Edits to a minibinder against a GNAT family acetyltransferase

This site on a GNAT family acetyltransferase from Bacilli poses a mixed chemical problem. Acidic side chains, which are costly to pull out of water, lie beside small nonpolar patches on helix and loops, and a binder has to accommodate both.

Target sequence: MSNYTIIDLNQQPHLIPSAAQWFSQKWQIPAEAYQASMQEMLTSENHVPHWWVCLNKQQDIVAGVGVIDNDFHNRADLTPNLCALYVEPTFRHQGLAGILLTTVGDFLANSGFKKLYLLTDHTTFYERYDWEFLTMVTTEEQSCARIYQKQLRQ

Starting binder, 89 residues: SEILSEKLAKEKIEKVKELAKEISKIYKEIMKKKNKSIKLIAWLFYKRVEHFAKEALENPKDKIAVMRALIVLEAILKVMKALLKKKNN

Co-folded model of the target and the binder:
Amino acid sequence: MSNYTIIDLNQQPHLIPSAAQWFSQKWQIPAEAYQASMQEMLTSENHVPHWWVCLNKQQDIVAGVGVIDNDFHNRADLTPNLCALYVEPTFRHQGLAGILLTTVGDFLANSGFKKLYLLTDHTTFYERYDWEFLTMVTTEEQSCARIYQKQLRQ
Amino acid sequence: SEILSEKLAKEKIEKVKELAKEISKIYKEIMKKKNKSIKLIAWLFYKRVEHFAKEALENPKDKIAVMRALIVLEAILKVMKALLKKKNN
């Protein structure tokens, strides 16, 4: 049996308040912002934004990920964006990030998307999951960051 | 009733307009801040306000579009209020 359950928050909206608080704590963005994006998800016909969490057997949130139109960079044409990927430290190195990346990719492919992008400071991590470096961009904080792309299965 | 349905639809459209005005007022105050990350978050959500408000106001008989606008704008109002407070803490 799997020790973890991937939750599509659109299918279990009662978890949204706790998920929004969890993302807020990890990323230092107000919980209301995550709540608003998740509320938009509930009304969306185009499947973006979209949010997932991973629960352990004790029903604790131990990982999460989102997809939004733009993750705070100057290339609005590079959309949609995977964002907020986080795994709790004690649960890392068990493949949860890879499972979440696959879950997001499959969902968007089934929804008709051809490409997915992400903004990161990492140099090699996403290449292990078949993401391809695309370009450098400038964030609003005047730092440089990397955009990776993933060609979604057809 | 058709008359009651039309009255409720007009009330929902006026609520969309009221929400958009209140959000715009708070947004202008947020844009006076020096914190670029807070302003960027506010700007991104304001683009969503513009999108949903425009959709509802241009399609006032589309009950789904109007209800979607109400849900999303109500949620974004809370975002803007939270962003406005964050520098005082």
């Amino acid at each position: 049996m799997s020790n973890y359950t991937i939750i599509d928050l659109n299918q279990q909206p009662h978890l949204i308040p706790s998920a929004a608080q969890w993302f807020s704590q990890k990323w230092q963005i107000p919980a209301e912002a995550y709540q608003a994006s998740m509320q938009e998800m509930l009304t969306s016909e185009n499947h973006v934004p979209h949010w997932w969490v991973c629960l352990n057997k004790q029903q604790d949130i131990v990982a999460g990920v989102g997809v939004i139109d733009n993750d705070f960079h100057n290339r609005a044409d590079l959309t949609p964006n995977l964002c907020a990927l986080y795994v709790e430290p004690t649960f890392r190195h068990q493949g949860l990030a890879g499972i979440l990346l696959t879950t997001v990719g499959d969902f968007l492919a089934n929804s008709g998307f051809k490409k997915l992008y992400l903004l990161t400071d990492h140099t090699t991590f996403y290449e292990r999951y078949d993401w391809e470096f695309l370009t450098m961009v400038t964030t609003e904080e005047q730092s440089c960051a990397r955009i990776y792309q993933k060609q979604l299965r057809q | 009733s058709e008359i009651l349905s039309e009255k409720l639809a007009k009330e929902k459209i006026e609520k969309v307009k009221e929400l958009a005005k209140e959000i715009s007022k708070i947004y202008k105050e947020i844009m006076k801040k020096k914190n670029k990350s807070i302003k960027l978050i506010a700007w991104l959500f304001y683009k969503r306000v513009e999108h949903f408000a425009k959709e509802a106001l241009e399609n006032p008989k589309d009950k789904i579009a109007v209800m979607r606008a109400l849900i999303v704008l109500e949620a974004i109002l809370k975002v803007m209020k939270a962003l406005l407070k964050k520098k005082n803490n």

The binder faces the target with helices 2 and 3. All structures and effects on binding here are computed predictions, presumably reasonable guesses, and none is measured. Each round edits the current lead, initially the starting binder, and is judged against it.

Round 1. Does A to S at position 82 hurt or help binding to the target? Prediction: It hurts greatly. The binder's A82, on helix 3, rests against target E32, whereas the serine variant has no reliable bound arrangement. A hydroxyl may be hard to accommodate where a methyl group fits snugly. The edit is dropped.

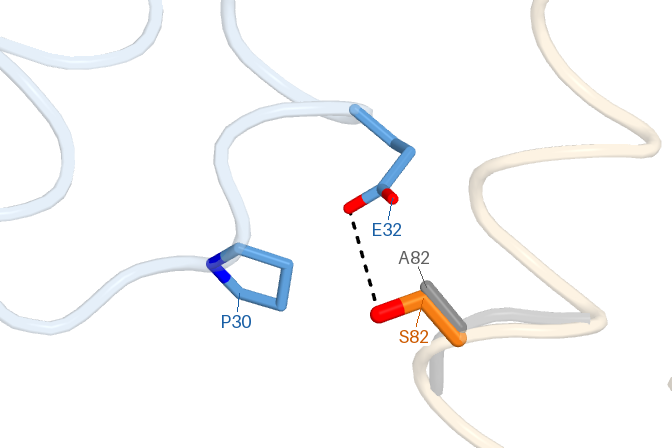
A to S at position 82, with the old side chain gray, the new one orange and target P30 and E32 blue. The close-ups each come from a single predicted structure, whose polar contacts are dashed; a bond that most other predictions lack is treated as absent in the text.

Round 2. Does K to H at position 12 enhance binding? Prediction: No, binding is essentially unaltered. Neither residue holds a target contact from this spot on helix 1. Elsewhere, binder L40 gains contact with target E141 while binder F45 loses target A36. The current lead keeps K12.

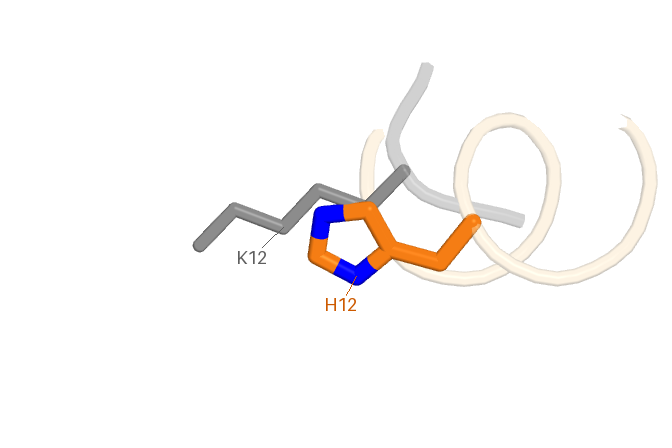
K to H at position 12, with no target residue near enough to draw.

Round 3. With L to Y at position 44, is binding tightened or loosened? Prediction: Greatly tightened, by the look of it. Both side chains lie against target F72 from helix 2. The partner is unchanged, so the gain may come from an aromatic ring meeting F72 more fully than branched leucine can. This variant becomes the current lead.

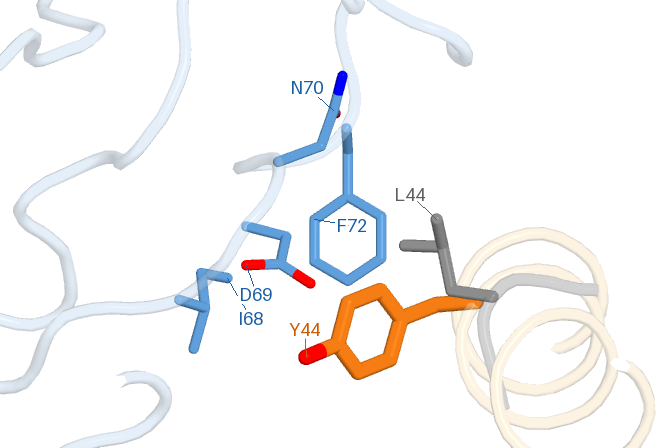
L to Y at position 44, with target I68, D69, N70 and F72.

Round 4. Does I to V at position 76 make this a weaker binder? Prediction: No, binding is about the same. Either helix 3 residue only grazes target A36, so the lost methyl group probably contributes little. I76 stays.

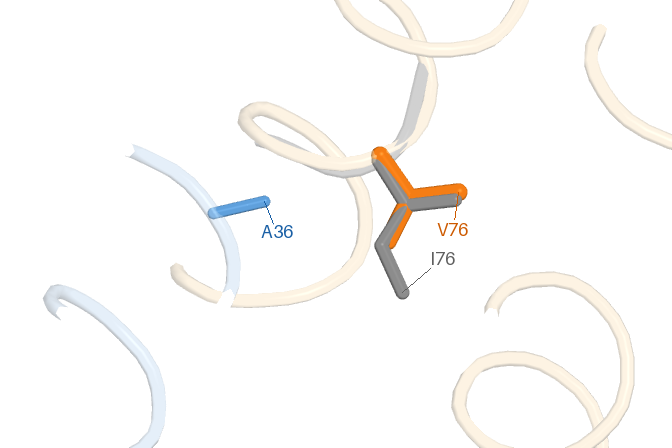
I to V at position 76, with target A36.

Round 5. What's the binding verdict on F to W at position 45? Prediction: Unfavorable, with weaker binding. The binder's F45, on helix 2, covers target A33 and A36. Tryptophan keeps both and also reaches target S37, so lost contacts cannot explain the result. The larger ring may fit these small residues less comfortably. F45 stays.

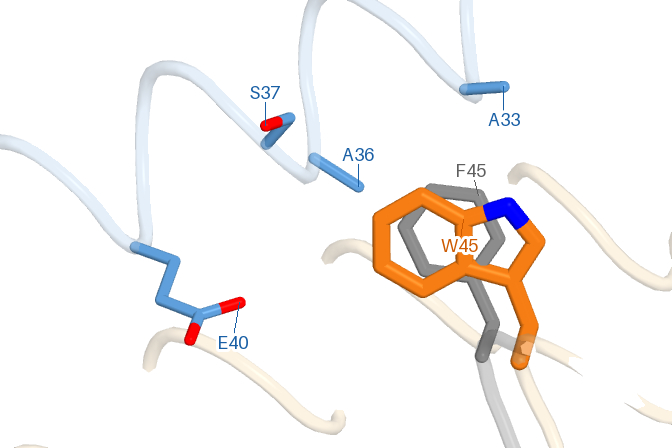
F to W at position 45, with target A33, A36, S37 and E40.

Round 6. Should F to M at position 52 be considered a downgrade from the current lead? Prediction: Yes, a downgrade. The binder's F52, on helix 2, leans on target E40, while methionine holds no lasting contact. A rigid ring probably stays against the glutamate better than a flexible chain does. The edit is dropped.

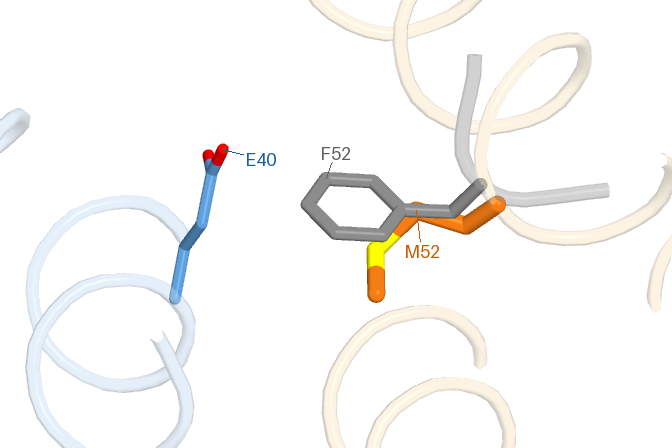
F to M at position 52, with target E40.

Round 7. Does I to R at position 41 hurt or help binding? Prediction: It hurts badly. The binder's I41, on helix 2, nestles against target I29, and with arginine the binder cannot be placed with confidence. A long, charged side chain seems ill suited to this nonpolar patch, even on an acidic site. I41 stays.

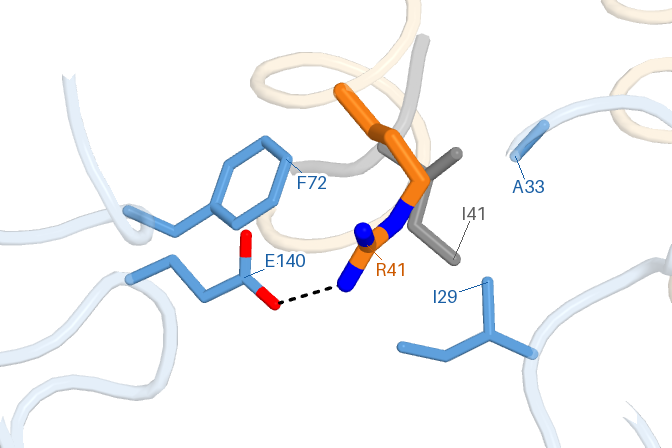
I to R at position 41, with target I29, A33, F72 and E140.

Round 8. Does F to D at position 45 enhance binding? Prediction: No, it sharply reduces binding. The ring over target A33 and A36 is gone, and no dependable complex emerges. Aspartate probably gives up nonpolar packing while bringing negative charge toward an acidic surface. The edit is dropped.

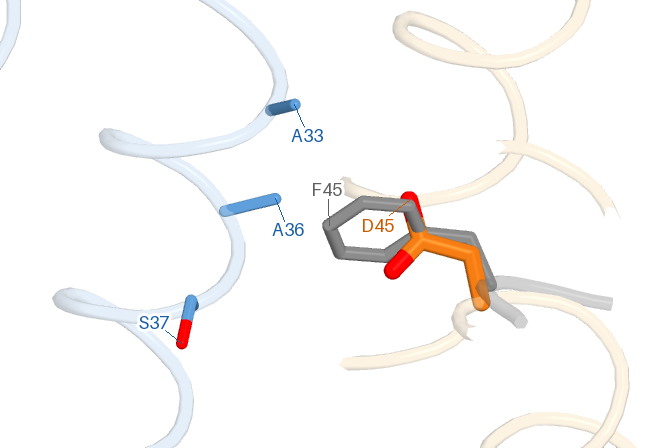
F to D at position 45, with target A33, A36 and S37.

Round 9. With K to R at position 78, is binding tightened or loosened? Prediction: Seemingly neither. Both positive side chains merely brush target E32 from helix 3. Binder W43 picks up contact with target E140, without evident benefit. K78 stays.

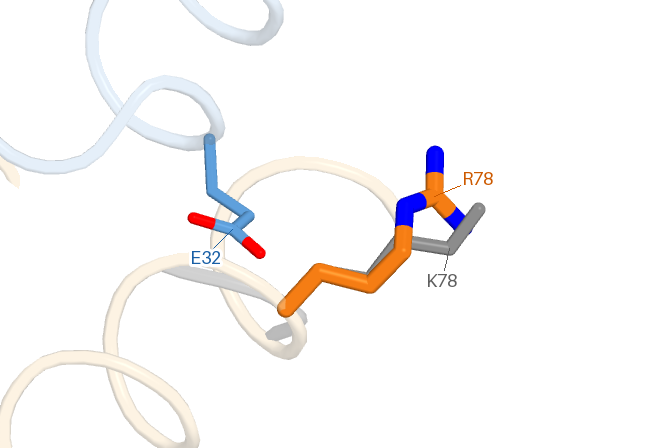
K to R at position 78, with target E32.

Round 10. Does S to N at binder position 37 make this a weaker binder? Prediction: No, binding is practically unchanged. The serine, on helix 2, hydrogen bonds to target E141, which asparagine only skims. That bond may be worth little because water can replace it. The serine stays.

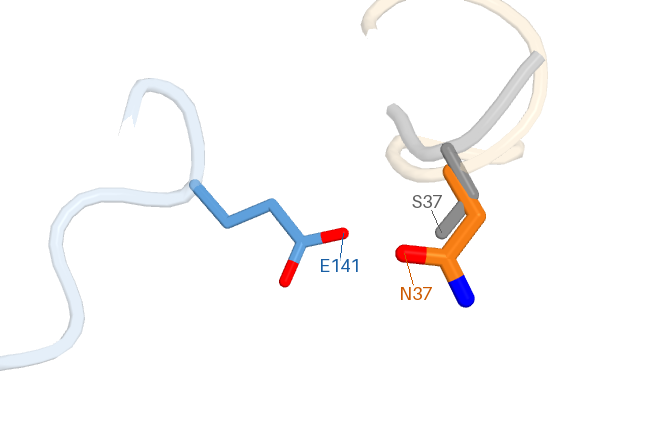
S to N at binder position 37, with target E141.

Round 11. What's the binding verdict on R to L at position 68? Prediction: Unfavorable, with much weaker binding. From helix 3, binder R68 lies against target T43, hydrogen bonds to its backbone and forms a salt bridge with target E45. The leucine variant finds no convincing placement, probably because its side chain can make neither polar interaction. R68 stays.

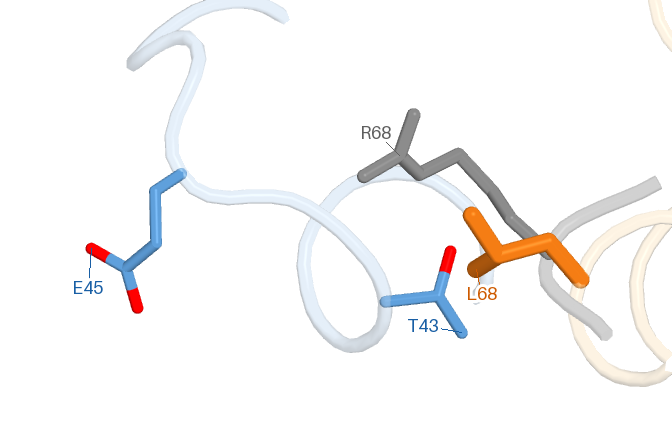
R to L at position 68, with target T43 and E45.

Round 12. Should W to R at position 43 be considered a downgrade? Prediction: No, an upgrade. Neither helix 2 residue holds a consistent target contact in this comparison, so contacts leave the gain unexplained. Positive charge near the acidic site may help from a distance. This variant, carrying R43 and Y44, becomes the current lead.

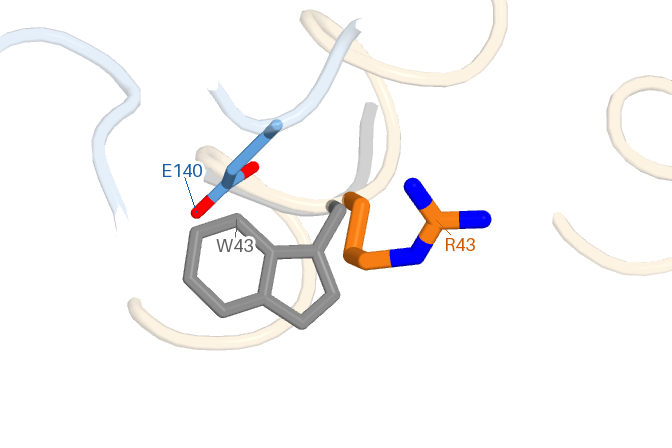
W to R at position 43, with target E140.

Round 13. Does S to H at binder position 37 hurt or help binding? Prediction: Neither. Histidine preserves the hydrogen bond to target E141 and adds packing against target I29. Together with the asparagine result, this suggests a position tolerant of different polar side chains. The serine stays.

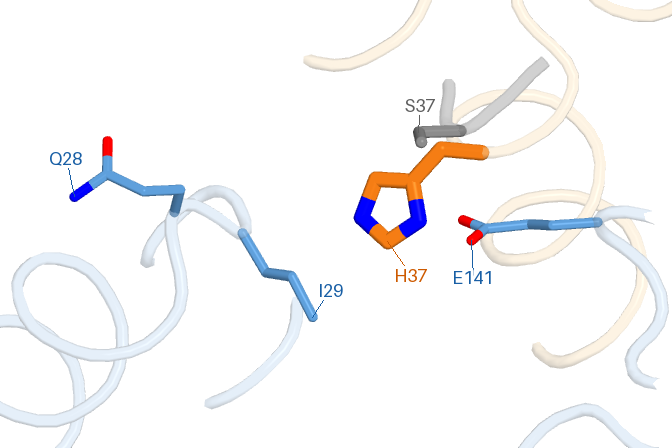
S to H at binder position 37, with target Q28, I29 and E141.

Round 14. Does F to P at position 45 enhance binding? Prediction: No, it greatly reduces binding. Packing against target A33 and A36 gives way to an uncertain bound arrangement. Proline removes the aromatic ring and, lacking a backbone NH, may also distort helix 2. F45 stays.

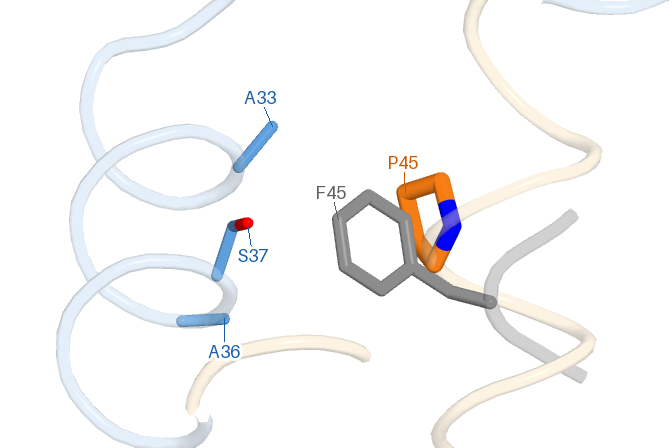
F to P at position 45, with target A33, A36 and S37.

Round 15. With F to Y at position 52, is binding tightened or loosened? Prediction: Tightened, it appears. Tyrosine retains the ring's contact with target E40 and adds a hydrogen bond to it, while binder R48 gains packing on the same glutamate. Ring and hydroxyl together plausibly suit both its carbon chain and its carboxylate. This variant becomes the current lead.

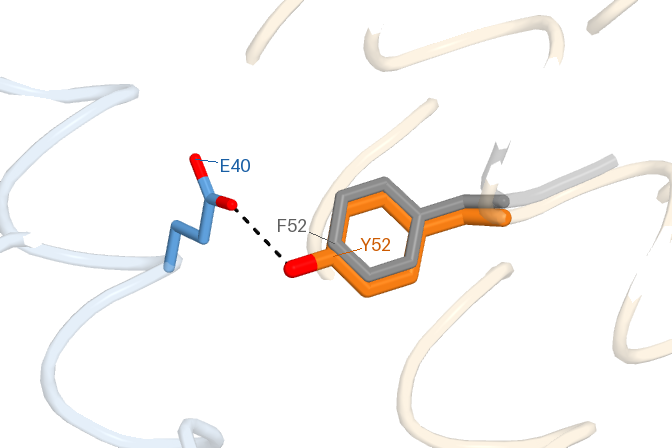
F to Y at position 52, with target E40.

Round 16. Does H to R at position 51 make this a weaker binder? Prediction: No, binding is much the same. The histidine, on helix 2, has no persistent target contact, and arginine only just reaches target E40 and N46, probably too loosely to matter. H51 stays.

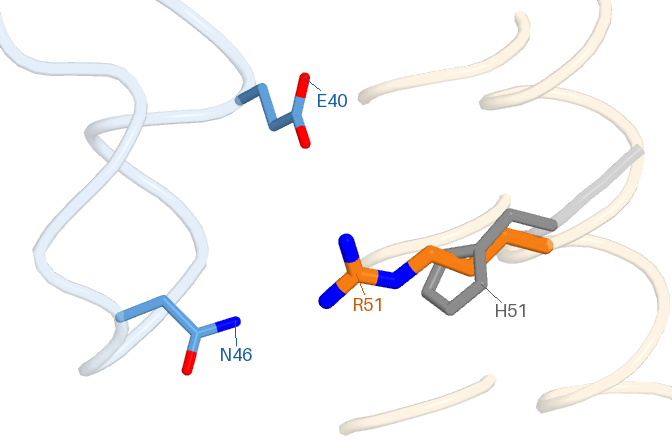
H to R at position 51, with target E40 and N46.

The best design overall comes from round 15 and is predicted to bind far better than the start. It combines W to R at position 43, L to Y at position 44 and F to Y at position 52.

Final sequence: SEILSEKLAKEKIEKVKELAKEISKIYKEIMKKKNKSIKLIARYFYKRVEHYAKEALENPKDKIAVMRALIVLEAILKVMKALLKKKNN

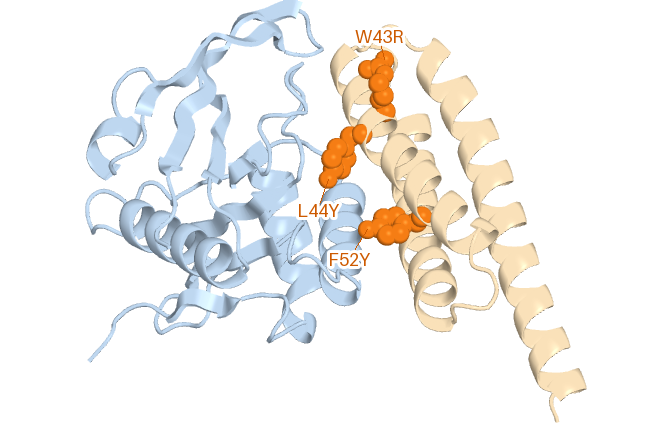
The final complex, with the target pale blue, the binder pale orange and side chains that differ from the start as orange spheres.

For this target, the predictions favor nonpolar packing bordered by partners for its acidic residues. On binder helix 2, that means nonpolar I41 against target I29, aromatic Y44 against target F72, F45 over target A33 and A36, and the ring and hydroxyl of Y52 at target E40. On helix 3, they favor a small alanine at 82 against target E32. Binder L40, I71, V72, A75, V79 and L83 supply further packing, though no edit tests them.

Arginines provide the modelled salt bridges: binder R68 with target E45, the untested binder R48 with target E40 and D69, and, in the final complex, binder R43 with target E140. The edits tried at binder positions 12, 37, 51, 76 and 78 make little predicted difference. The predictions argue against charge at 41 or 45, a larger ring or proline at 45, methionine in place of the ring at 52, leucine at 68 and serine at 82.